# Side-chain changes in a minibinder against a Lactobacillales RNA binding protein

The target was an RNA binding protein from Lactobacillales, possibly a single domain of it.

Target sequence: MKLTGKQKRFLRAEANSMSPIFQIGKNGLTEEMVREFEDSLENKELMKVQLLQNTEWTAKEAKAFIEEVSGITVVQTIGKVLVLFKEAEEDKYRRYSSRLPKQN

Starting binder sequence: HHHYGNMTDAELDAQMAEMTKLLEDYNYMELMKKYENDPEMAKVVKEYHAAEGKDKEVLHLLMMKVLVKRIQQ

The predicted pose of the binder on its target:
Amino acid sequence: MKLTGKQKRFLRAEANSMSPIFQIGKNGLTEEMVREFEDSLENKELMKVQLLQNTEWTAKEAKAFIEEVSGITVVQTIGKVLVLFKEAEEDKYRRYSSRLPKQN
Amino acid sequence: HHHYGNMTDAELDAQMAEMTKLLEDYNYMELMKKYENDPEMAKVVKEYHAAEGKDKEVLHLLMMKVLVKRIQQ
């Protein structure tokens, strides 16, 4: 999904108070983990993932990998935190995608 | 009138990018926890929770600015 700059700012502001629910540690990031992110995003649409100090992965590498192998958009990388967004398929879970600001 | 003035989208994006760059080597969640009781941070966080729209985005930037100020001390 292609997000505008305004939409990314909205999502970043909404995510700011969230706690990460997944951690990337010494075993790095795998396609299986990204599938777990997708499963979680089906109900949440917006969540944080944290890079632990023992990982060799950078935030840039994690963002590139996640976006390459999935439909997830990484709307922010800040410090060792990634903010992940994916529009839910079911309207009842569209808490954030239903509120995305329009360009006009 | 807001406390934070009328920042344009371009100014907001530029300052967010600058703060993100300055914080890139830190753990953002650990910094937020470390300074959660800082008086300047506590005031911004309180206003952030009450804000919507662009005001909430500006307050997010201000939280990042407080963090940067503290790590540069």

All structures and binding outcomes described here were computed, not measured.

## The helical face around target R12 and A13

The first candidate carried M16E in binder helix 1, where methionine only grazed target Q76. It was strongly favored by the calculation and became the parent. The glutamate packed against target R12 and formed a salt bridge with it, while binder D13 also paired with that arginine and binder T20 reached target I78. Placing a carboxylate beside a positive group probably drove the gain.

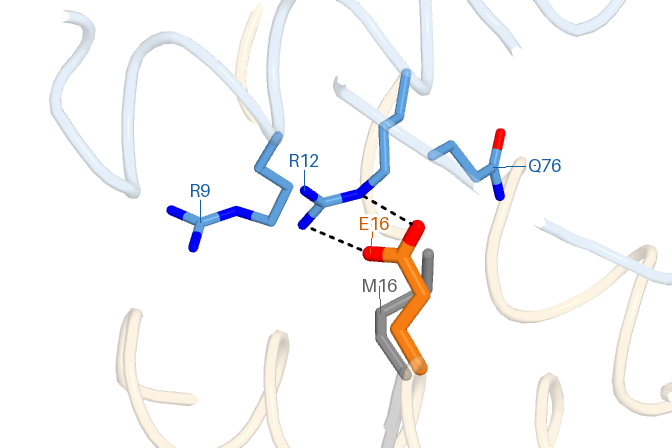
M16E with target R9, R12 and Q76; the old side chain is gray, the new one orange and target residues blue. Throughout, dashed lines are the polar contacts of just the one model drawn; a bond that most other predictions lack is treated as absent in the text.

Y48T, in helix 3, replaced a tyrosine that hydrogen-bonded to the backbone of target A13 and lay against target N16. This candidate underperformed in silico and was dropped. Threonine made no lasting contact, probably because it was too short to span the gap.

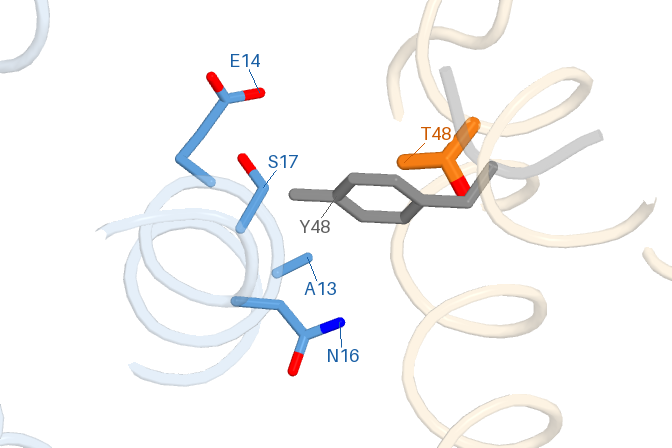
Y48T with target A13, E14, N16 and S17.

L12N and E57M were tested together. Binder L12 rested on target R9, while E57 in helix 4 touched target R9, F10 and A13 and formed a salt bridge with the arginine. The calculation strongly disfavored the pair, and the parent was kept. No reliable binding arrangement emerged, and the loss could not be assigned to either change.

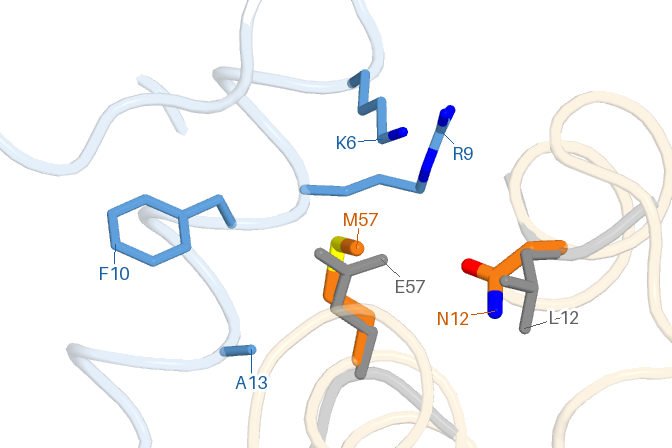
E57M and L12N with target K6, R9, F10 and A13.

The next candidate combined E16D, shortening the acid paired with target R12, and H60T, replacing a helix 4 histidine that touched target A13 and hydrogen-bonded to target N16. It underperformed the parent in silico and was set aside. Aspartate kept the salt bridge but lost the packing, whereas threonine kept the packing but lost the hydrogen bond. Binder D13 also parted from target R12. Either shorter side chain may have been responsible.

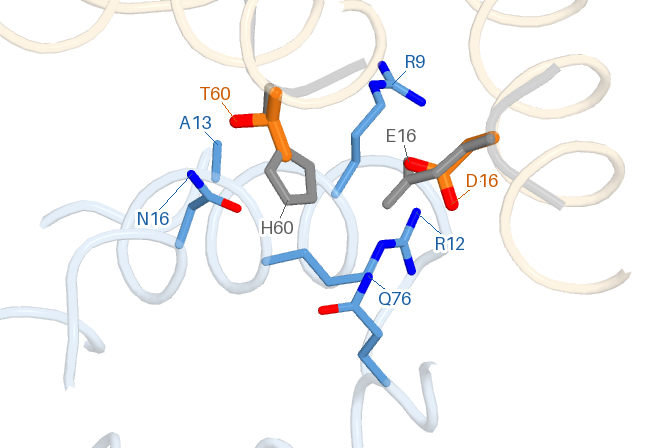
H60T and E16D with target R9, R12, A13, N16 and Q76.

## Around target E14, N16 and I78

E24T and K56Y altered a helix 1 glutamate that brushed target G79 and a helix 4 lysine lying against target E14. This combination was heavily disfavored by the calculation and discarded. The binder could not be placed with confidence. Losing a positive charge near target E14 may have contributed, although the changes were not separated.

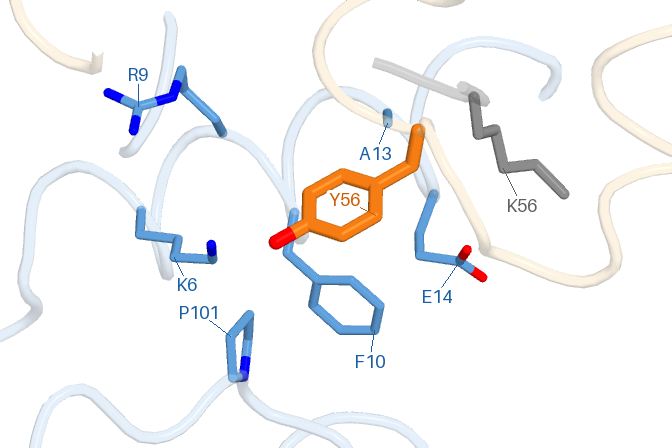
K56Y with target K6, R9, F10, A13, E14 and P101.

T20V changed a helix 1 threonine in contact with target I78. The candidate performed about level with the parent in silico and was not adopted. Valine, similar in shape, made the same contact, suggesting that the hydroxyl mattered little.

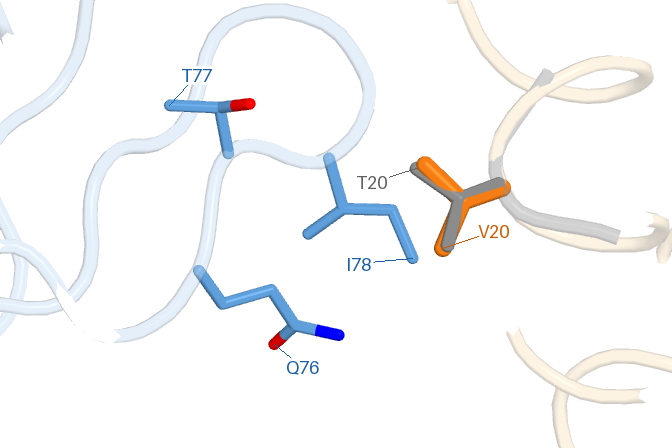
T20V with target Q76, T77 and I78.

V58I and M63Q both fell in helix 4, where V58 had no persistent target contact and M63 only skimmed target N16. Together they outperformed the parent in silico and were carried forward. Binder Q63 hydrogen-bonded to target N16, binder H60 gained packing against target R12, and I58 stayed out of the interface. Pairing of the glutamine and asparagine amides was a plausible cause, but neither change was tested alone.

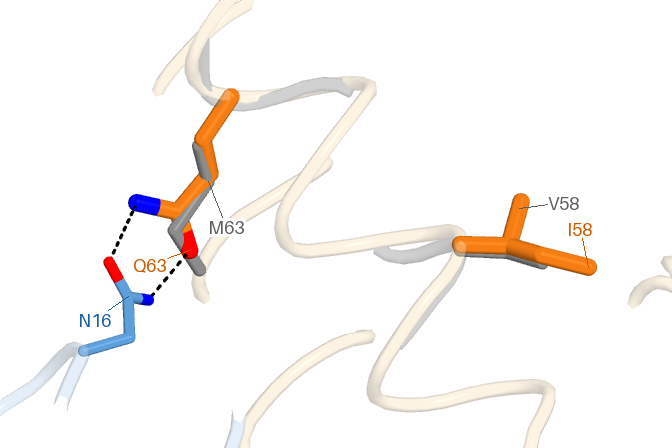
M63Q and V58I with target N16.

D9Y replaced a helix 1 aspartate salt-bridged to target R9, and the accompanying H60N replaced the histidine touching target R12, A13 and N16. The calculation disfavored this candidate by a wide margin, so the parent stood. Tyrosine still lay against target R9 but offered no negative charge, and asparagine lost the hydrogen bond to target N16 and the packing against target R12. Either change could have caused the decline.

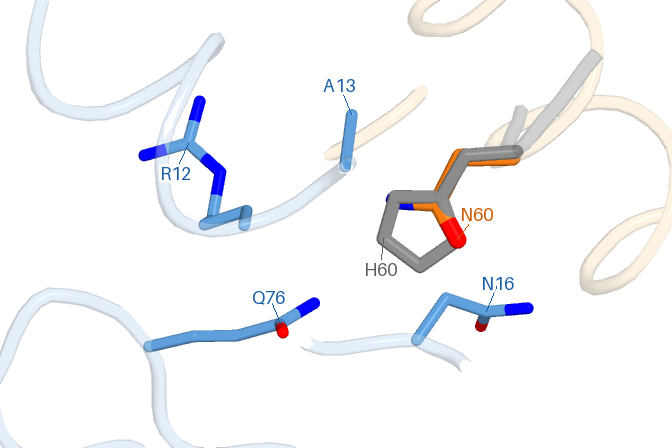
H60N with target R12, A13, N16 and Q76.

M64F put an aromatic ring in place of a helix 4 methionine that rested on target I78. It underperformed badly in silico and was rejected. Phenylalanine retained that contact, but binder Y28 lost its hydrogen bond to target N16. The rigid ring may have fitted poorly in a space that suited flexible methionine.

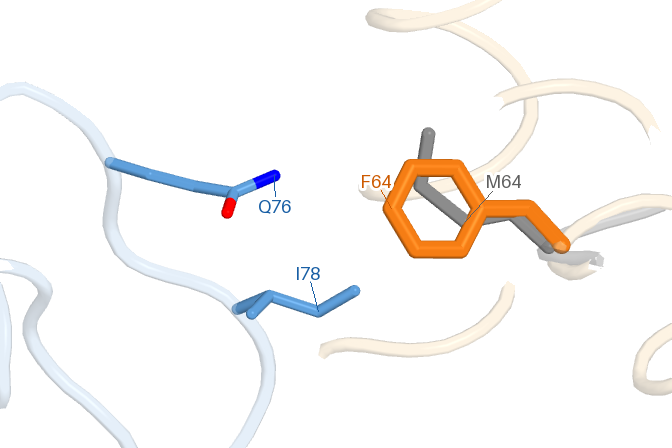
M64F with target Q76 and I78.

## Charged target residues R9, R12 and E14

K56E reversed the charge of a lysine that, in this parent, only lightly touched target A13 and E14. The change was strongly disfavored by the calculation and not retained. No dependable complex was predicted. An acid near target E14 would be expected to repel it, and a preference for positive charge here would also fit the earlier candidate containing K56Y.

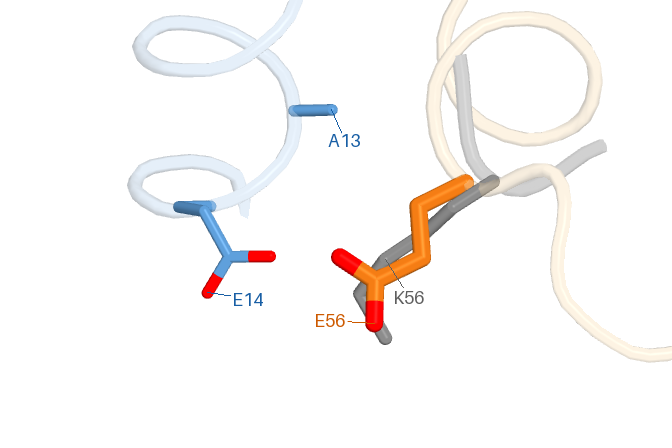
K56E with target A13 and E14.

D13A removed the helix 1 carboxylate that bridged target R9 and R12. In silico, it greatly underperformed the parent, which remained in place. Alanine hardly reached target R9, and binder D9 gained a salt bridge to target K6 while losing its packing against target R9. That new pairing apparently could not replace an acid seated between the arginines.

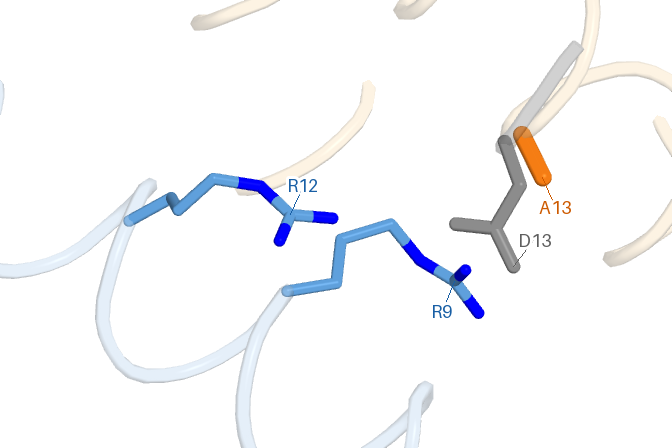
D13A with target R9 and R12.

D9S and E16R changed the acids paired with target R9 and R12, respectively. The calculation sharply disfavored the combination, and it was dropped. The binder's position was left uncertain. Removing acids and adding an arginine opposite a basic patch probably spoiled the charge match, though each change's share was unknown.

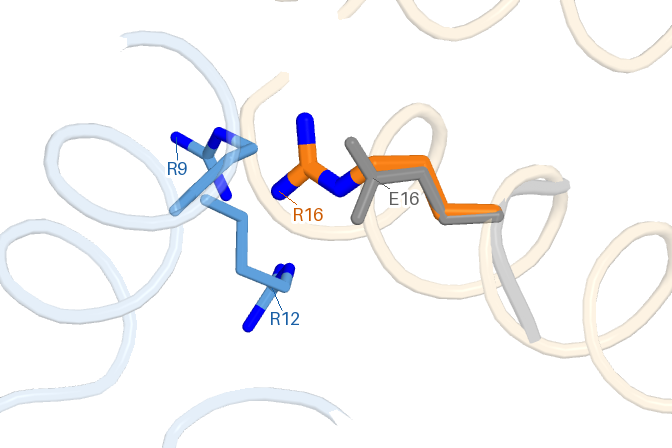
E16R, overlaid on the parent's pose, with target R9 and R12.

## The target helix from R9 to N16

M32K introduced lysine at a helix 2 position that had made no consistent contact with the target. It was favored by the calculation and became the new parent. The lysine hydrogen-bonded to the backbone and side chain of target N16, while binder Y28 gave up its hydrogen bond to that residue. The long donor's reach seemed to outweigh this loss and the nearby positive charge of target K48.

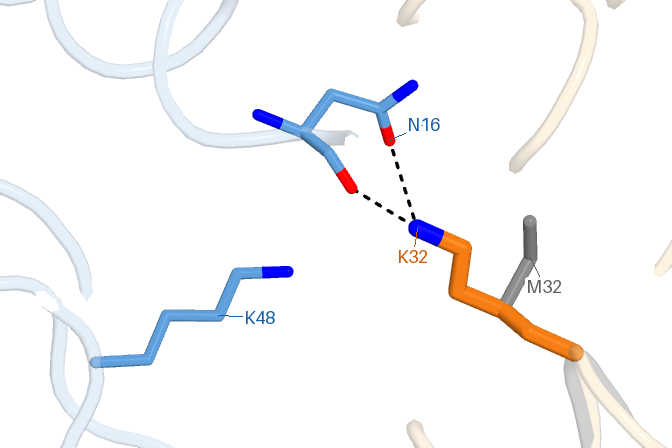
M32K with target N16 and K48.

E57Y replaced the glutamate that formed a salt bridge with target R9 and also touched target F10 and A13. The calculation showed no clear preference, so E57 stayed. Tyrosine packed against target R9 and A13 without the salt bridge, and binder L12, D13 and T20 lost contacts. Packing by the ring, and newly by binder K56 against target A13, may have compensated.

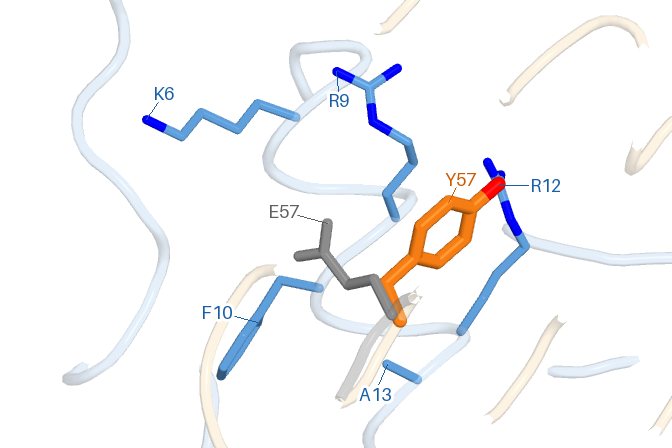
E57Y with target K6, R9, F10, R12 and A13.

L12M and E24K changed the leucine against target R9 and the glutamate at the edge of target G79. The pair markedly underperformed in silico and was abandoned. Both new residues made the same contacts as the old ones, leaving the result unexplained.

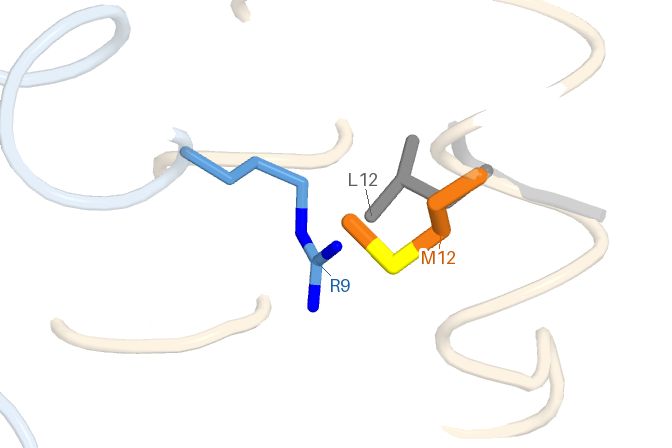
L12M with target R9.

D13L and Y48H replaced the acid between target R9 and R12 and the tyrosine bonded to the backbone of target A13. This candidate was strongly disfavored by the calculation and went no further. It yielded no trustworthy placement on the target. Earlier single changes at each position had been costly, so both may have contributed.

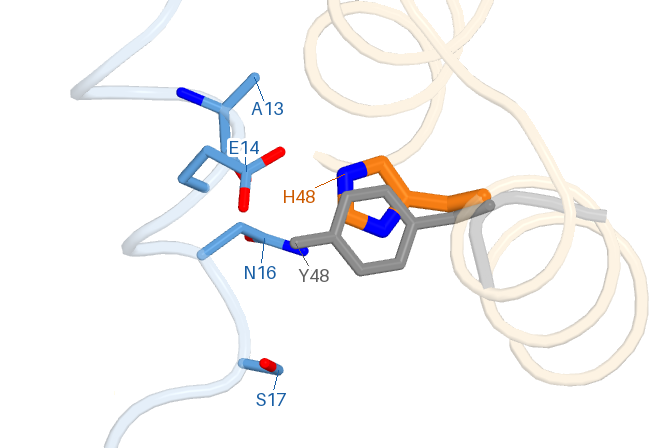
Y48H, overlaid on the parent's pose, with target A13, E14, N16 and S17.

## Between target R12 and the I78 strand

E16M restored the starting methionine in place of the glutamate paired with target R12. The reversion underperformed by a large margin in silico, and E16 was retained. Methionine again only grazed target Q76, binder D13 lost its bridge to target R12, and binder T20 left target I78. This mirrored the first candidate and suggested that the glutamate also helped seat its neighbors.

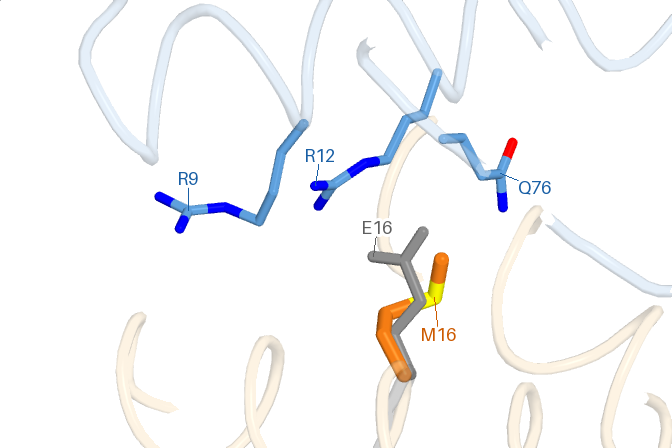
E16M with target R9, R12 and Q76.

Y28M exchanged a helix 2 tyrosine lying against target I78. The calculation heavily disfavored it, leaving the parent unchanged. Methionine still touched target I78, but adjacent binder M29 lost contact with target V81. The ring may have supported local packing in a way that a flexible chain could not.

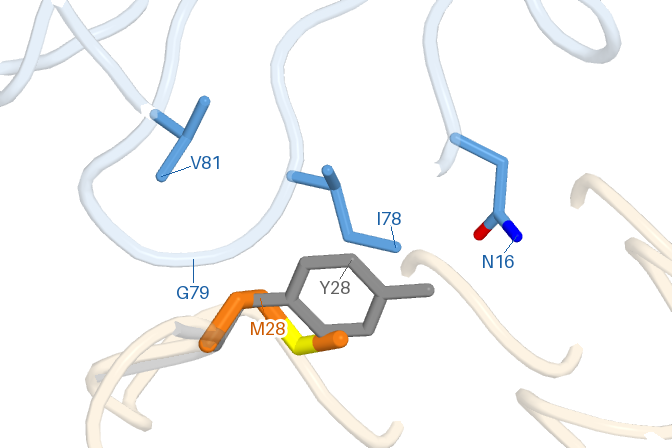
Y28M with target N16, I78, G79 and V81.

## The interface as a whole

The best design carried M16E, M32K, V58I and M63Q. It far outperformed the starting binder in silico, and its interface was predicted with confidence.

Final binder sequence: HHHYGNMTDAELDAQEAEMTKLLEDYNYMELKKKYENDPEMAKVVKEYHAAEGKDKEILHLLQMKVLVKRIQQ

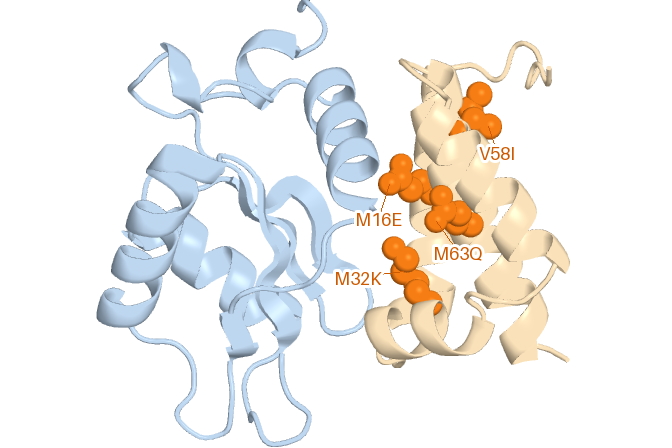
The final complex, with the target pale blue, the binder pale orange and side chains that differ from the start shown as orange spheres.

The predictions favored an acidic face on binder helix 1 opposite target R9 and R12. Single changes supported D13 and E16 most directly, whereas D9 and the neighboring L12 were changed only in combinations. Around target N16, the preferred binder offered side chains able to reach in and form hydrogen bonds: K32, H60 and Q63, with Y48 reaching the backbone of target A13. Of these, only K32 and Y48 were tested individually.

Against target I78, the calculation preferred tyrosine to methionine at binder position 28 and methionine to phenylalanine at 64, so shape appeared to matter beyond hydrophobicity. Near target E14, it preferred lysine at binder position 56. Valine at 20 and tyrosine at 57 were tolerated without gain. The predictions argued against removing the acids facing target R12, placing an acid beside target E14, shortening the hydrogen-bonding side chains, or reshaping binder positions 28 and 64.